# A nanobody against a cyanobacterial CheW-like domain

The target was a CheW-like domain-containing protein from Cyanobacteriota.

Target sequence: MFAPPAAPAERVLLMSSGELHLALPIGLVREVLVSAPVSRQGNSSTIAYQEMGEIKTVPVVLGRRPCPDTFTGTLVLMRAESLVGGLLAIACTGLPRLAGVTEKEWEAGSPLPPPWAGGEKSYRQGDRCYTFCAGIQPRA

Starting nanobody, numbered sequentially along the chain: QVQLQESGGGLVQAGGSLRLSCAASGNTSSIVWMGWYRQAPGKEREFVAGIASVLTEYADSVKGRFTISRDNAKNTVYLQMNSLKPEDTAVYYCAALPGRGLPEYWGQGTQVTVSS

This is the structural model for those sequences.
């Protein structure tokens, strides 16, 4: 009687957003958008995202800052249940990639800066070190 | 619950092609990643190909020969396997990931046999 064993590698999306280099568990990734118009109002940047016949206003960041409305490029839409609306878009400086990372390939990491959660492990690929992201920290 | 059903396996001569299908049913709205693994007799299961949104990933041993694709309207992923070799002989399993970490849902598998 065969049942496949659990897969040994954790599926992640490797991405860069400004100086931030993240390994996002794929379960946090809602969608990768080729592009979307960014609207900026004051210190807030947003995109319109259509889901199940409803248009949602989703905040968008580039690294740790509101994304400029001149941004063109790929956006990663992430589940962020601690935010109103439950979603966050992350502007990519480059193309994101899928990867599997085995337990032995994870190395010790450093905490991510607020508002990002995670950072206890990292994955090295070439010159680049990607920090595991567990999502967005709840606001205190 | 999500159920995955593979189809399309069979016997094919080396150099030939097959297309596998994996149809997902049940609570499919939360699935963010789907992929294919394979297990040859006496070997550990190995990753073949995966897809999330528009992004794909392939094992080195199949890159350039296999193509994964998805029909979101049908909740179905396909694995187009070209230039098949006897070493591709295995049971192919579909897998899906609705949350973080490792894939949580698996199909029953479909046999692919490549004869020389």
């Amino acid at each position: 009687m065969f049942a496949p064993p659990a897969a040994p590698a954790e599926r992640v999306l490797l991405m860069s957003s400004g100086e931030l280099h993240l390994a996002l568990p794929i379960g946090l990734v809602r969608e990768v958008l080729v592009s979307a118009p960014v609207s900026r109002q004051g210190n807030s940047s947003t995109i319109a995202y259509q889901e199940m016949g409803e248009i949602k206003t989703v905040p968008v960041v580039l690294g740790r800052r509101p994304c400029p409305d001149t941004f063109t490029g790929t956006l990663v839409l992430m589940r962020a249940e601690s935010l109103v609306g439950g979603l966050l878009a992350i502007a990519c400086t480059g193309l994101p990639r899928l990867a599997g990372v085995t337990e032995k390939e994870w190395e010790a990491g450093s905490p991510l800066p607020p508002p990002w959660a995670g950072g206890e492990k990292s994955y090295r690929q070439g010159d680049r070190c990607y920090t595991f992201c567990a999502g967005i920290q709840p606001r205190a | 619950q999500v159920q995955l059903q593979e189809s399309g396996g069979g016997l094919v001569q080396a150099g030939g092609s097959l297309r596998l299908s994996c149809a997902a049913s049940g609570n499919t709205s939360s699935i963010v990643w789907m992929g294919w693994y394979r297990q040859a007799p006496g070997k550990e299961r190995e990753f073949v190909a995966g897809i999330a949104s528009v992004l794909t990933e392939y094992a080195d041993s199949v890159k350039g020969r296999f193509t994964i694709s998805r029909d979101n309207a049908k909740n179905t992923v396909y694995l187009q396997m070209n230039s098949l070799k006897p070493e591709d002989t295995a049971v192919y399993y579909c897998a899906a990931l609705p949350g973080r970490g490792l894939p949580e849902y698996w199909g029953q598998g479909t046999q692919v046999t490549v004869s020389s």

All the structures and outcomes described here were computed, and none was measured.

## CDR2 and its neighbours

The first mutant was S53F/L55F, both in CDR2. S53 lay against target V32 and hydrogen-bonded to its backbone, while L55 rested on target L13, P96 and L98. With these edits, the nanobody was predicted to bind about as strongly as before. F53 gave up the hydrogen bond but spread across target I26 and V29 through V32, and F55 added target V32 to its contacts. The binder shifted, and its W33 and L97 came off target I26, so gains and losses may have cancelled. The starting design remained the baseline.

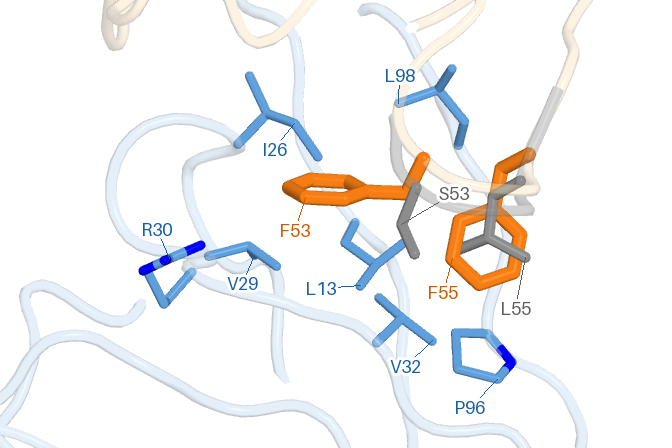
S53F and L55F near target I26, V32, P96 and L98, with old side chains in gray, new ones in orange and target residues in blue. Throughout, dashed lines are the polar contacts of just the one model drawn; the text counts only contacts that most of the models share.

Next came W33Y/E57L. W33, in CDR1, covered target R11 and I26. E57, in CDR2, formed a salt bridge with target R11, lay along target L98 and A99, and hydrogen-bonded to the backbone of target G100. Incorporating the pair sharply reduced predicted affinity, and no reliable binding arrangement emerged. Leucine can make neither of the glutamate's polar interactions, and tyrosine offers less surface than tryptophan, so either edit could have been responsible.

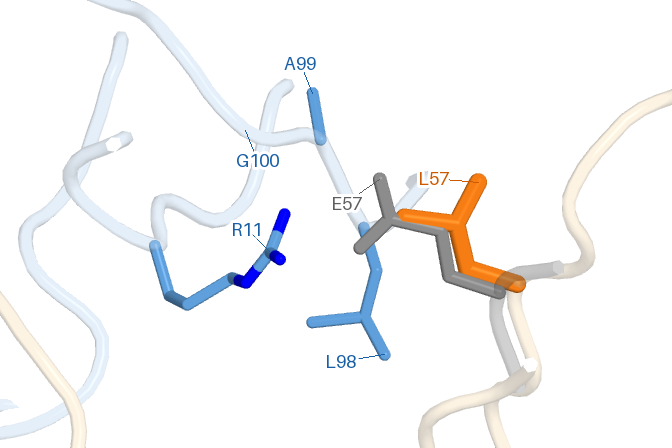
E57L beside target R11, L98, A99 and G100.

G50A/L102F changed two marginal positions. G50, in CDR2, only grazed target L98, and L102, in CDR3, brushed target A6, A7, A9 and E10. The predicted outcome was a large loss of affinity, again without a dependable model of the complex. Both edits added bulk, possibly where there was no room, but such faint original contacts left the cause unclear.

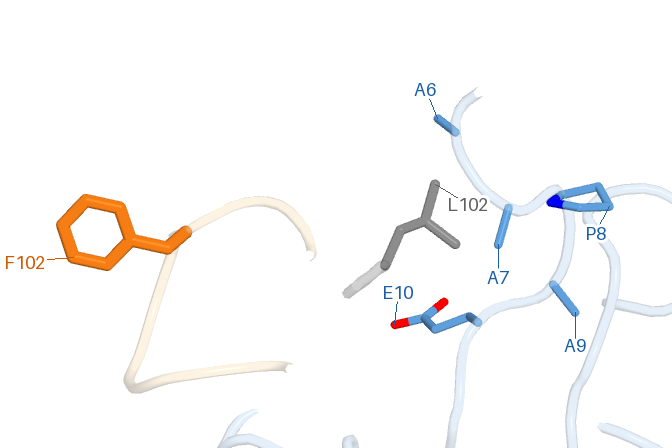
L102F near target A6 through E10, with the mutant superimposed on the baseline complex.

S53T/T56D returned to the serine bonded to the backbone of target V32, along with a CDR2 threonine that hardly reached target L98. This mutant's predicted grip was looser than the baseline's. T53 touched target E31 and V32 without the hydrogen bond, and D56 stayed peripheral. Nearby, binder E57 lost its hold on target A99 and G100. The missing backbone bonds probably mattered, with little of the extra packing that F53 had supplied to offset them.

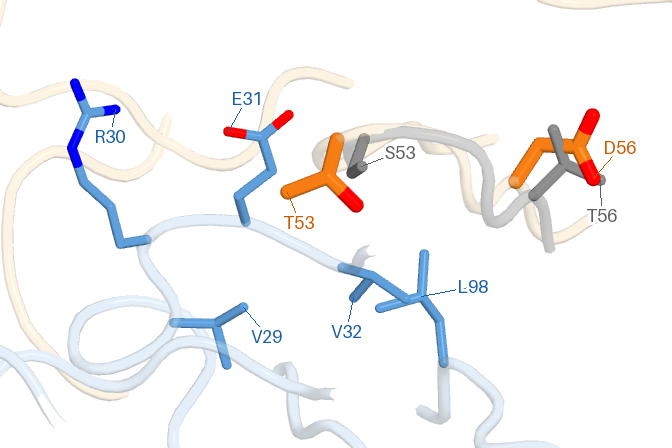
S53T and T56D near target V29 through V32 and L98.

V54T/E57Y paired a CDR2 valine that had no consistent target contact with the glutamate that bridged to target R11. The bottom line was much poorer predicted binding, and the nanobody could not be placed with any certainty. This mutant, like the one carrying E57L, had lost the carboxylate, which pointed to a need for an acid here, although neither edit was tested alone.

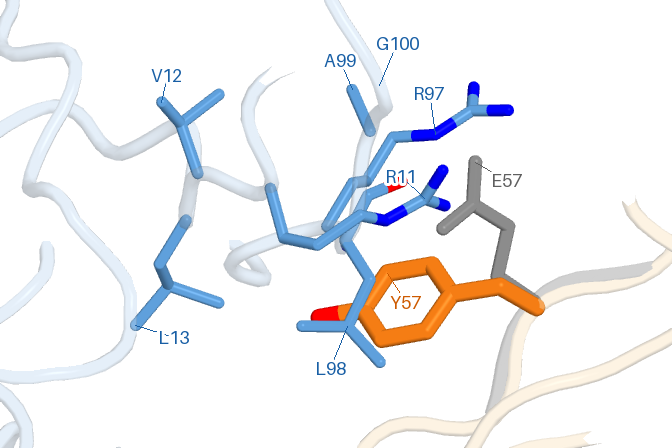
E57Y near target R11, L13 and R97 through G100, with the mutant superimposed on the baseline complex.

## The target surface around I26, G27 and R79

A52L/G99F enlarged two small residues. A52, in CDR2, sat on target I26 and L98, and G99, in CDR3, just skimmed target G27. Edited this way, the nanobody was predicted to bind far more strongly. L52 kept the alanine's contacts and reached target V29, while F99 lay against target V29, R30 and R79. Binder V54 also settled onto target V34. The leucine probably filled spare hydrophobic space, and the ring could cover both valine and the aliphatic stems of the arginines. Their separate contributions were unresolved, and both were carried into the new baseline.

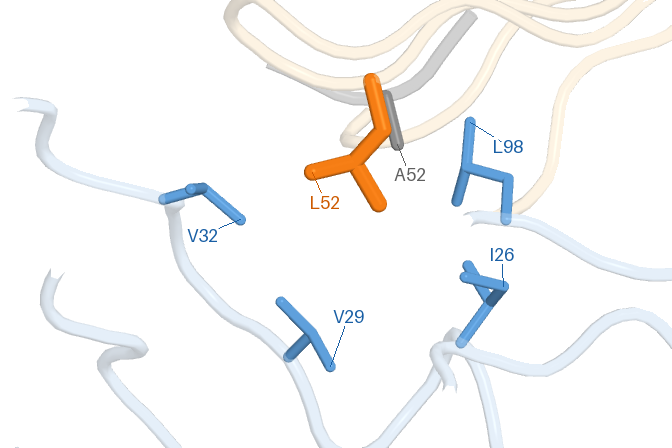
A52L among target I26, V29, V32 and L98.

V32F/R100Q followed. Binder V32, in CDR1, now made only glancing contact with target I26, V29 and R30. R100, in CDR3, shared a backbone-to-backbone hydrogen bond with target G27 and a salt bridge with target E81, but sat near the like charge of target R79. Introducing these edits cut predicted affinity severely. F32 leaned on target R30 and binder S53 gained a hydrogen bond to target E31, but Q100 lost both the backbone bond and the salt bridge. That loosening of CDR3 was one plausible cause, and the extra bulk in CDR1 another.

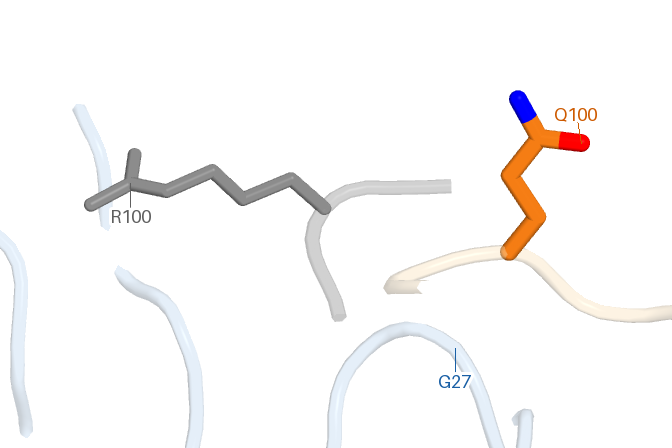
R100Q beside target G27, with the baseline nanobody superimposed on the mutant complex.

I51Y/R100K kept the positive charge at that CDR3 position and changed a CDR2 isoleucine that scarcely touched target L98. The calculation gave a loss of affinity. Y51 remained marginal, and K100 lay against target R79 without the arginine's links to target G27 and E81. Lysine thus seemed to retain the unfavorable charge pairing while losing the useful bonds, though the tyrosine may have contributed too.

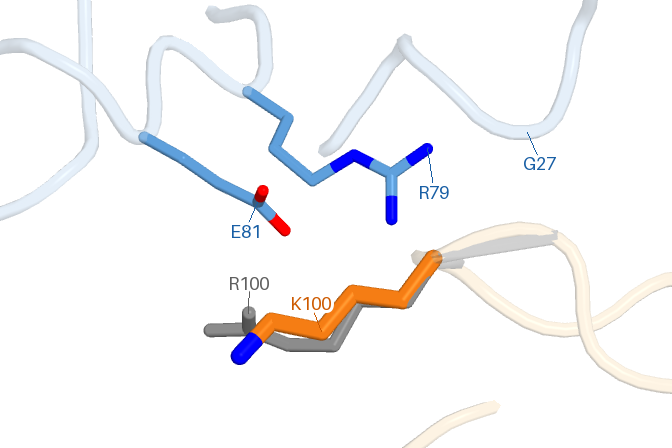
R100K near target G27, R79 and E81.

## The hydrophobic patch around target L98

I51F/S53I altered the same isoleucine at the edge of target L98 and the serine bonded to target V32. The mutant's modelled hold was far weaker than the baseline's, with no trustworthy bound structure. Isoleucine has no hydroxyl for the hydrogen bond, and a ring at position 51, which usually faces a nanobody's core, may have disturbed CDR2.

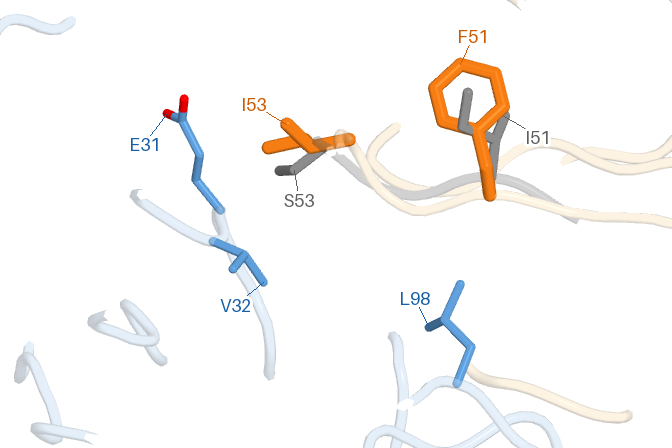
I51F and S53I near target E31, V32 and L98, with the mutant superimposed on the baseline complex.

In W33Q/P98L, the tryptophan being replaced spanned target R11, I26 and L98, whereas the CDR3 proline lightly touched target G27. The net result was much poorer predicted binding. Q33 only brushed the tryptophan's partners, the new leucine found no stable contact, and binder F99 slipped off target R79. Glutamine probably could not replace the broad indole face, and removing the proline may have relaxed the loop that presented F99.

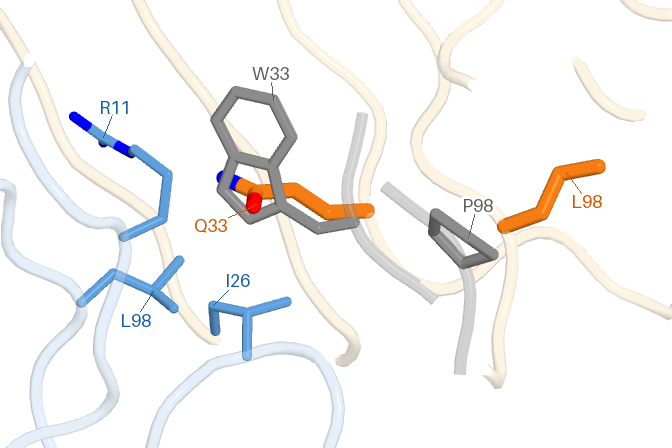
W33Q and P98L, shown with target R11, I26 and L98.

I51Y/L55F combined two previously tried edits. I51 still only skirted target L98, and L55 nestled against target V32, P96 and L98. So edited, the binder was expected to bind far less strongly, and no credible complex was obtained. F55 had been tolerated in the first mutant, while every aromatic at position 51 had accompanied a loss. That cast suspicion on Y51, although F55 might also have fitted less well with L52 present.

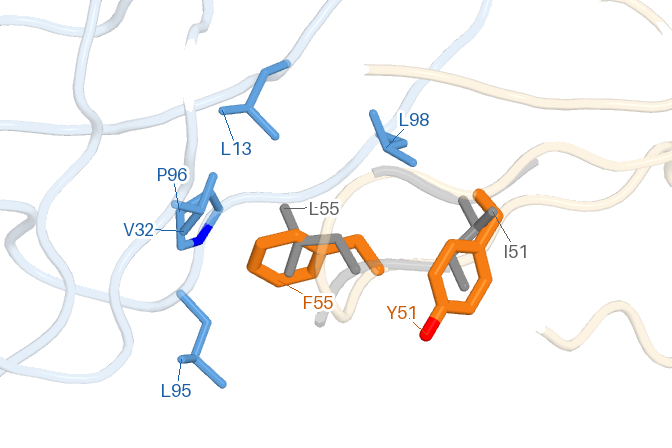
I51Y and L55F near target L13, V32, L95, P96 and L98.

## CDR3 and the contacts flanking target R11

L97Q/R100G changed two CDR3 residues. L97 lay on target R11 and I26, and R100 still linked to target G27 and E81 from beside target R79. Incorporating these edits raised predicted affinity. Q97 kept only the contact with target I26. G100 gave up the salt bridge but, unlike Q100 and K100, preserved the backbone bond to target G27. Elsewhere, the backbone of binder S29 bonded to target R30, and binder R45 and S53 picked up target A6 and E31, respectively. Glycine may have relieved the charge repulsion while letting the loop stay seated, though Q97 could share the credit. This mutant became the baseline.

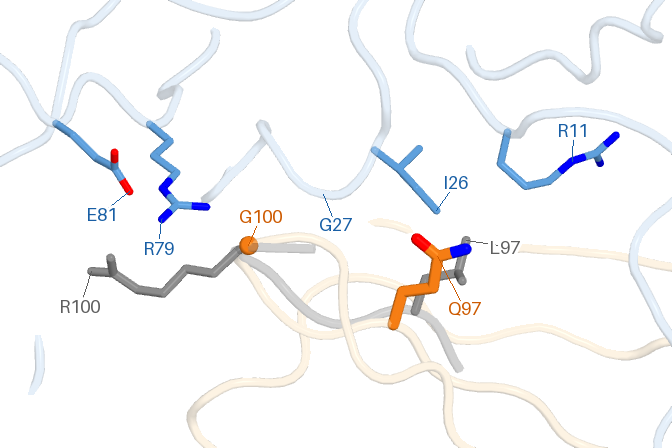
L97Q and R100G near target R11, I26, G27, R79 and E81.

S29Y/E57D involved that CDR1 serine, bonded through its backbone to target R30, and the glutamate engaging target R11 and L98 through G100. The computed outcome was essentially unchanged affinity. Y29 kept the backbone bond, packed against target R30, E51 and M52, and hydrogen-bonded to target E51. The shorter D57 held the salt bridge and target L98 but no longer reached target A99 or G100. The tyrosine's gains may have balanced the aspartate's losses, and the baseline stood.

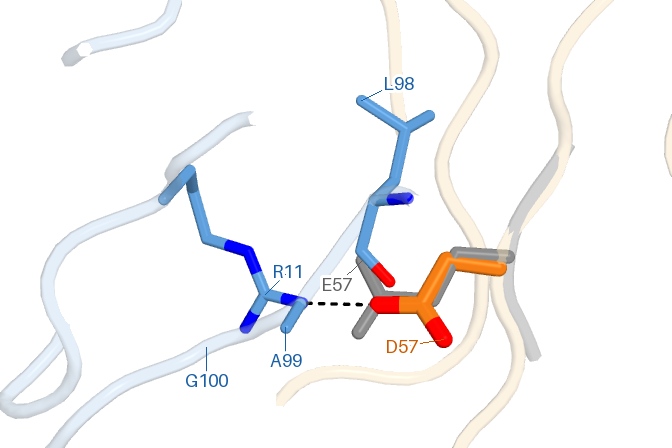
E57D beside target R11, L98, A99 and G100.

## CDR2 packing and the CDR3 backbone contact

I51P/L52F replaced the isoleucine bordering target L98 and the leucine seated on target I26, V29 and L98. The mutant's predicted grip was much looser than before. P51 had no lasting target contact. F52 added target V32, yet binder L55 lost that same residue, and binder S29 and W33 lost target R30 and R11, respectively. The ring may have crowded its neighbours, or proline may have distorted the strand leading into CDR2.

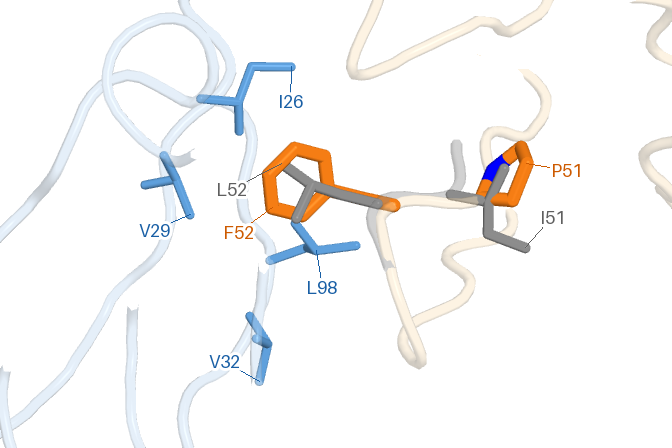
I51P and L52F near target I26, V29, V32 and L98.

L55F/G100F put rings in place of the leucine on target L13, V32, P96 and L98 and the glycine bonded to target G27. On balance, predicted binding was far poorer. F100 kept the backbone bond and reached target L28 and R79, but F55 lost target L13, and binder S53 lost both target E31 and its hydrogen bond to target V32. The added bulk probably unseated CDR2, although which ring did so was uncertain.

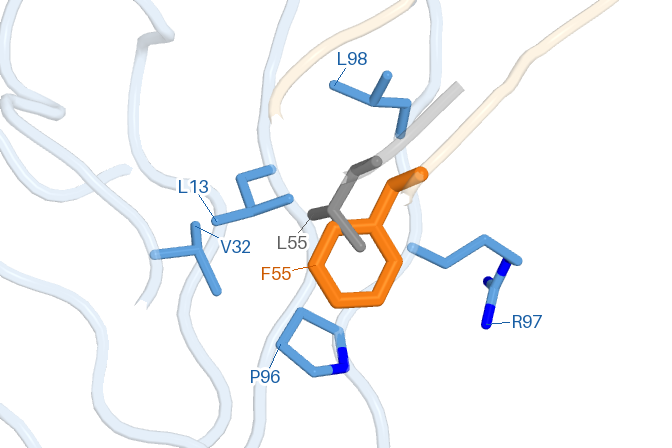
L55F among target L13, V32, P96, R97 and L98.

## The complex as a whole

The best design carried A52L/L97Q/G99F/R100G. It was predicted to bind far better than the starting nanobody, with a confidently modelled interface.

Final sequence: QVQLQESGGGLVQAGGSLRLSCAASGNTSSIVWMGWYRQAPGKEREFVAGILSVLTEYADSVKGRFTISRDNAKNTVYLQMNSLKPEDTAVYYCAAQPFGGLPEYWGQGTQVTVSS

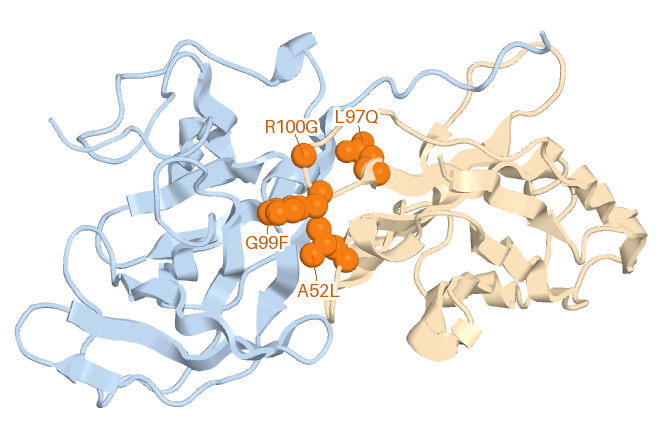
The whole final complex, with the target in pale blue, the binder in pale orange and the side chains that differ from the start as orange spheres.

The predictions favored moderate hydrophobic bulk on this target, with leucines at binder positions 52 and 55 covering target L13, I26, V29, V32, P96 and L98, and phenylalanine at 99 spanning target L28, V29, R30, R79 and L87. Around target R11, they favored tryptophan at binder position 33 and an acid at 57, where glutamate also reached the backbone of target G100. Binder S53 and G100 suited the exposed backbone at target V32 and G27, respectively, and glutamine was acceptable at 97. Framework residues Y37, R45, Y93 and W106 held the target's P4 to A7 segment and F47 lay on target R11, though none was varied.

Because edits came in pairs, the cautions were also inferences. The predictions argued against removing the acid at binder position 57, shrinking W33, putting an aromatic or proline at 51, or placing lysine at 100 beside target R79. Further rings at 52, 55 or 100 never came with a predicted gain, and new contacts seemed worth little when they displaced existing backbone hydrogen bonds.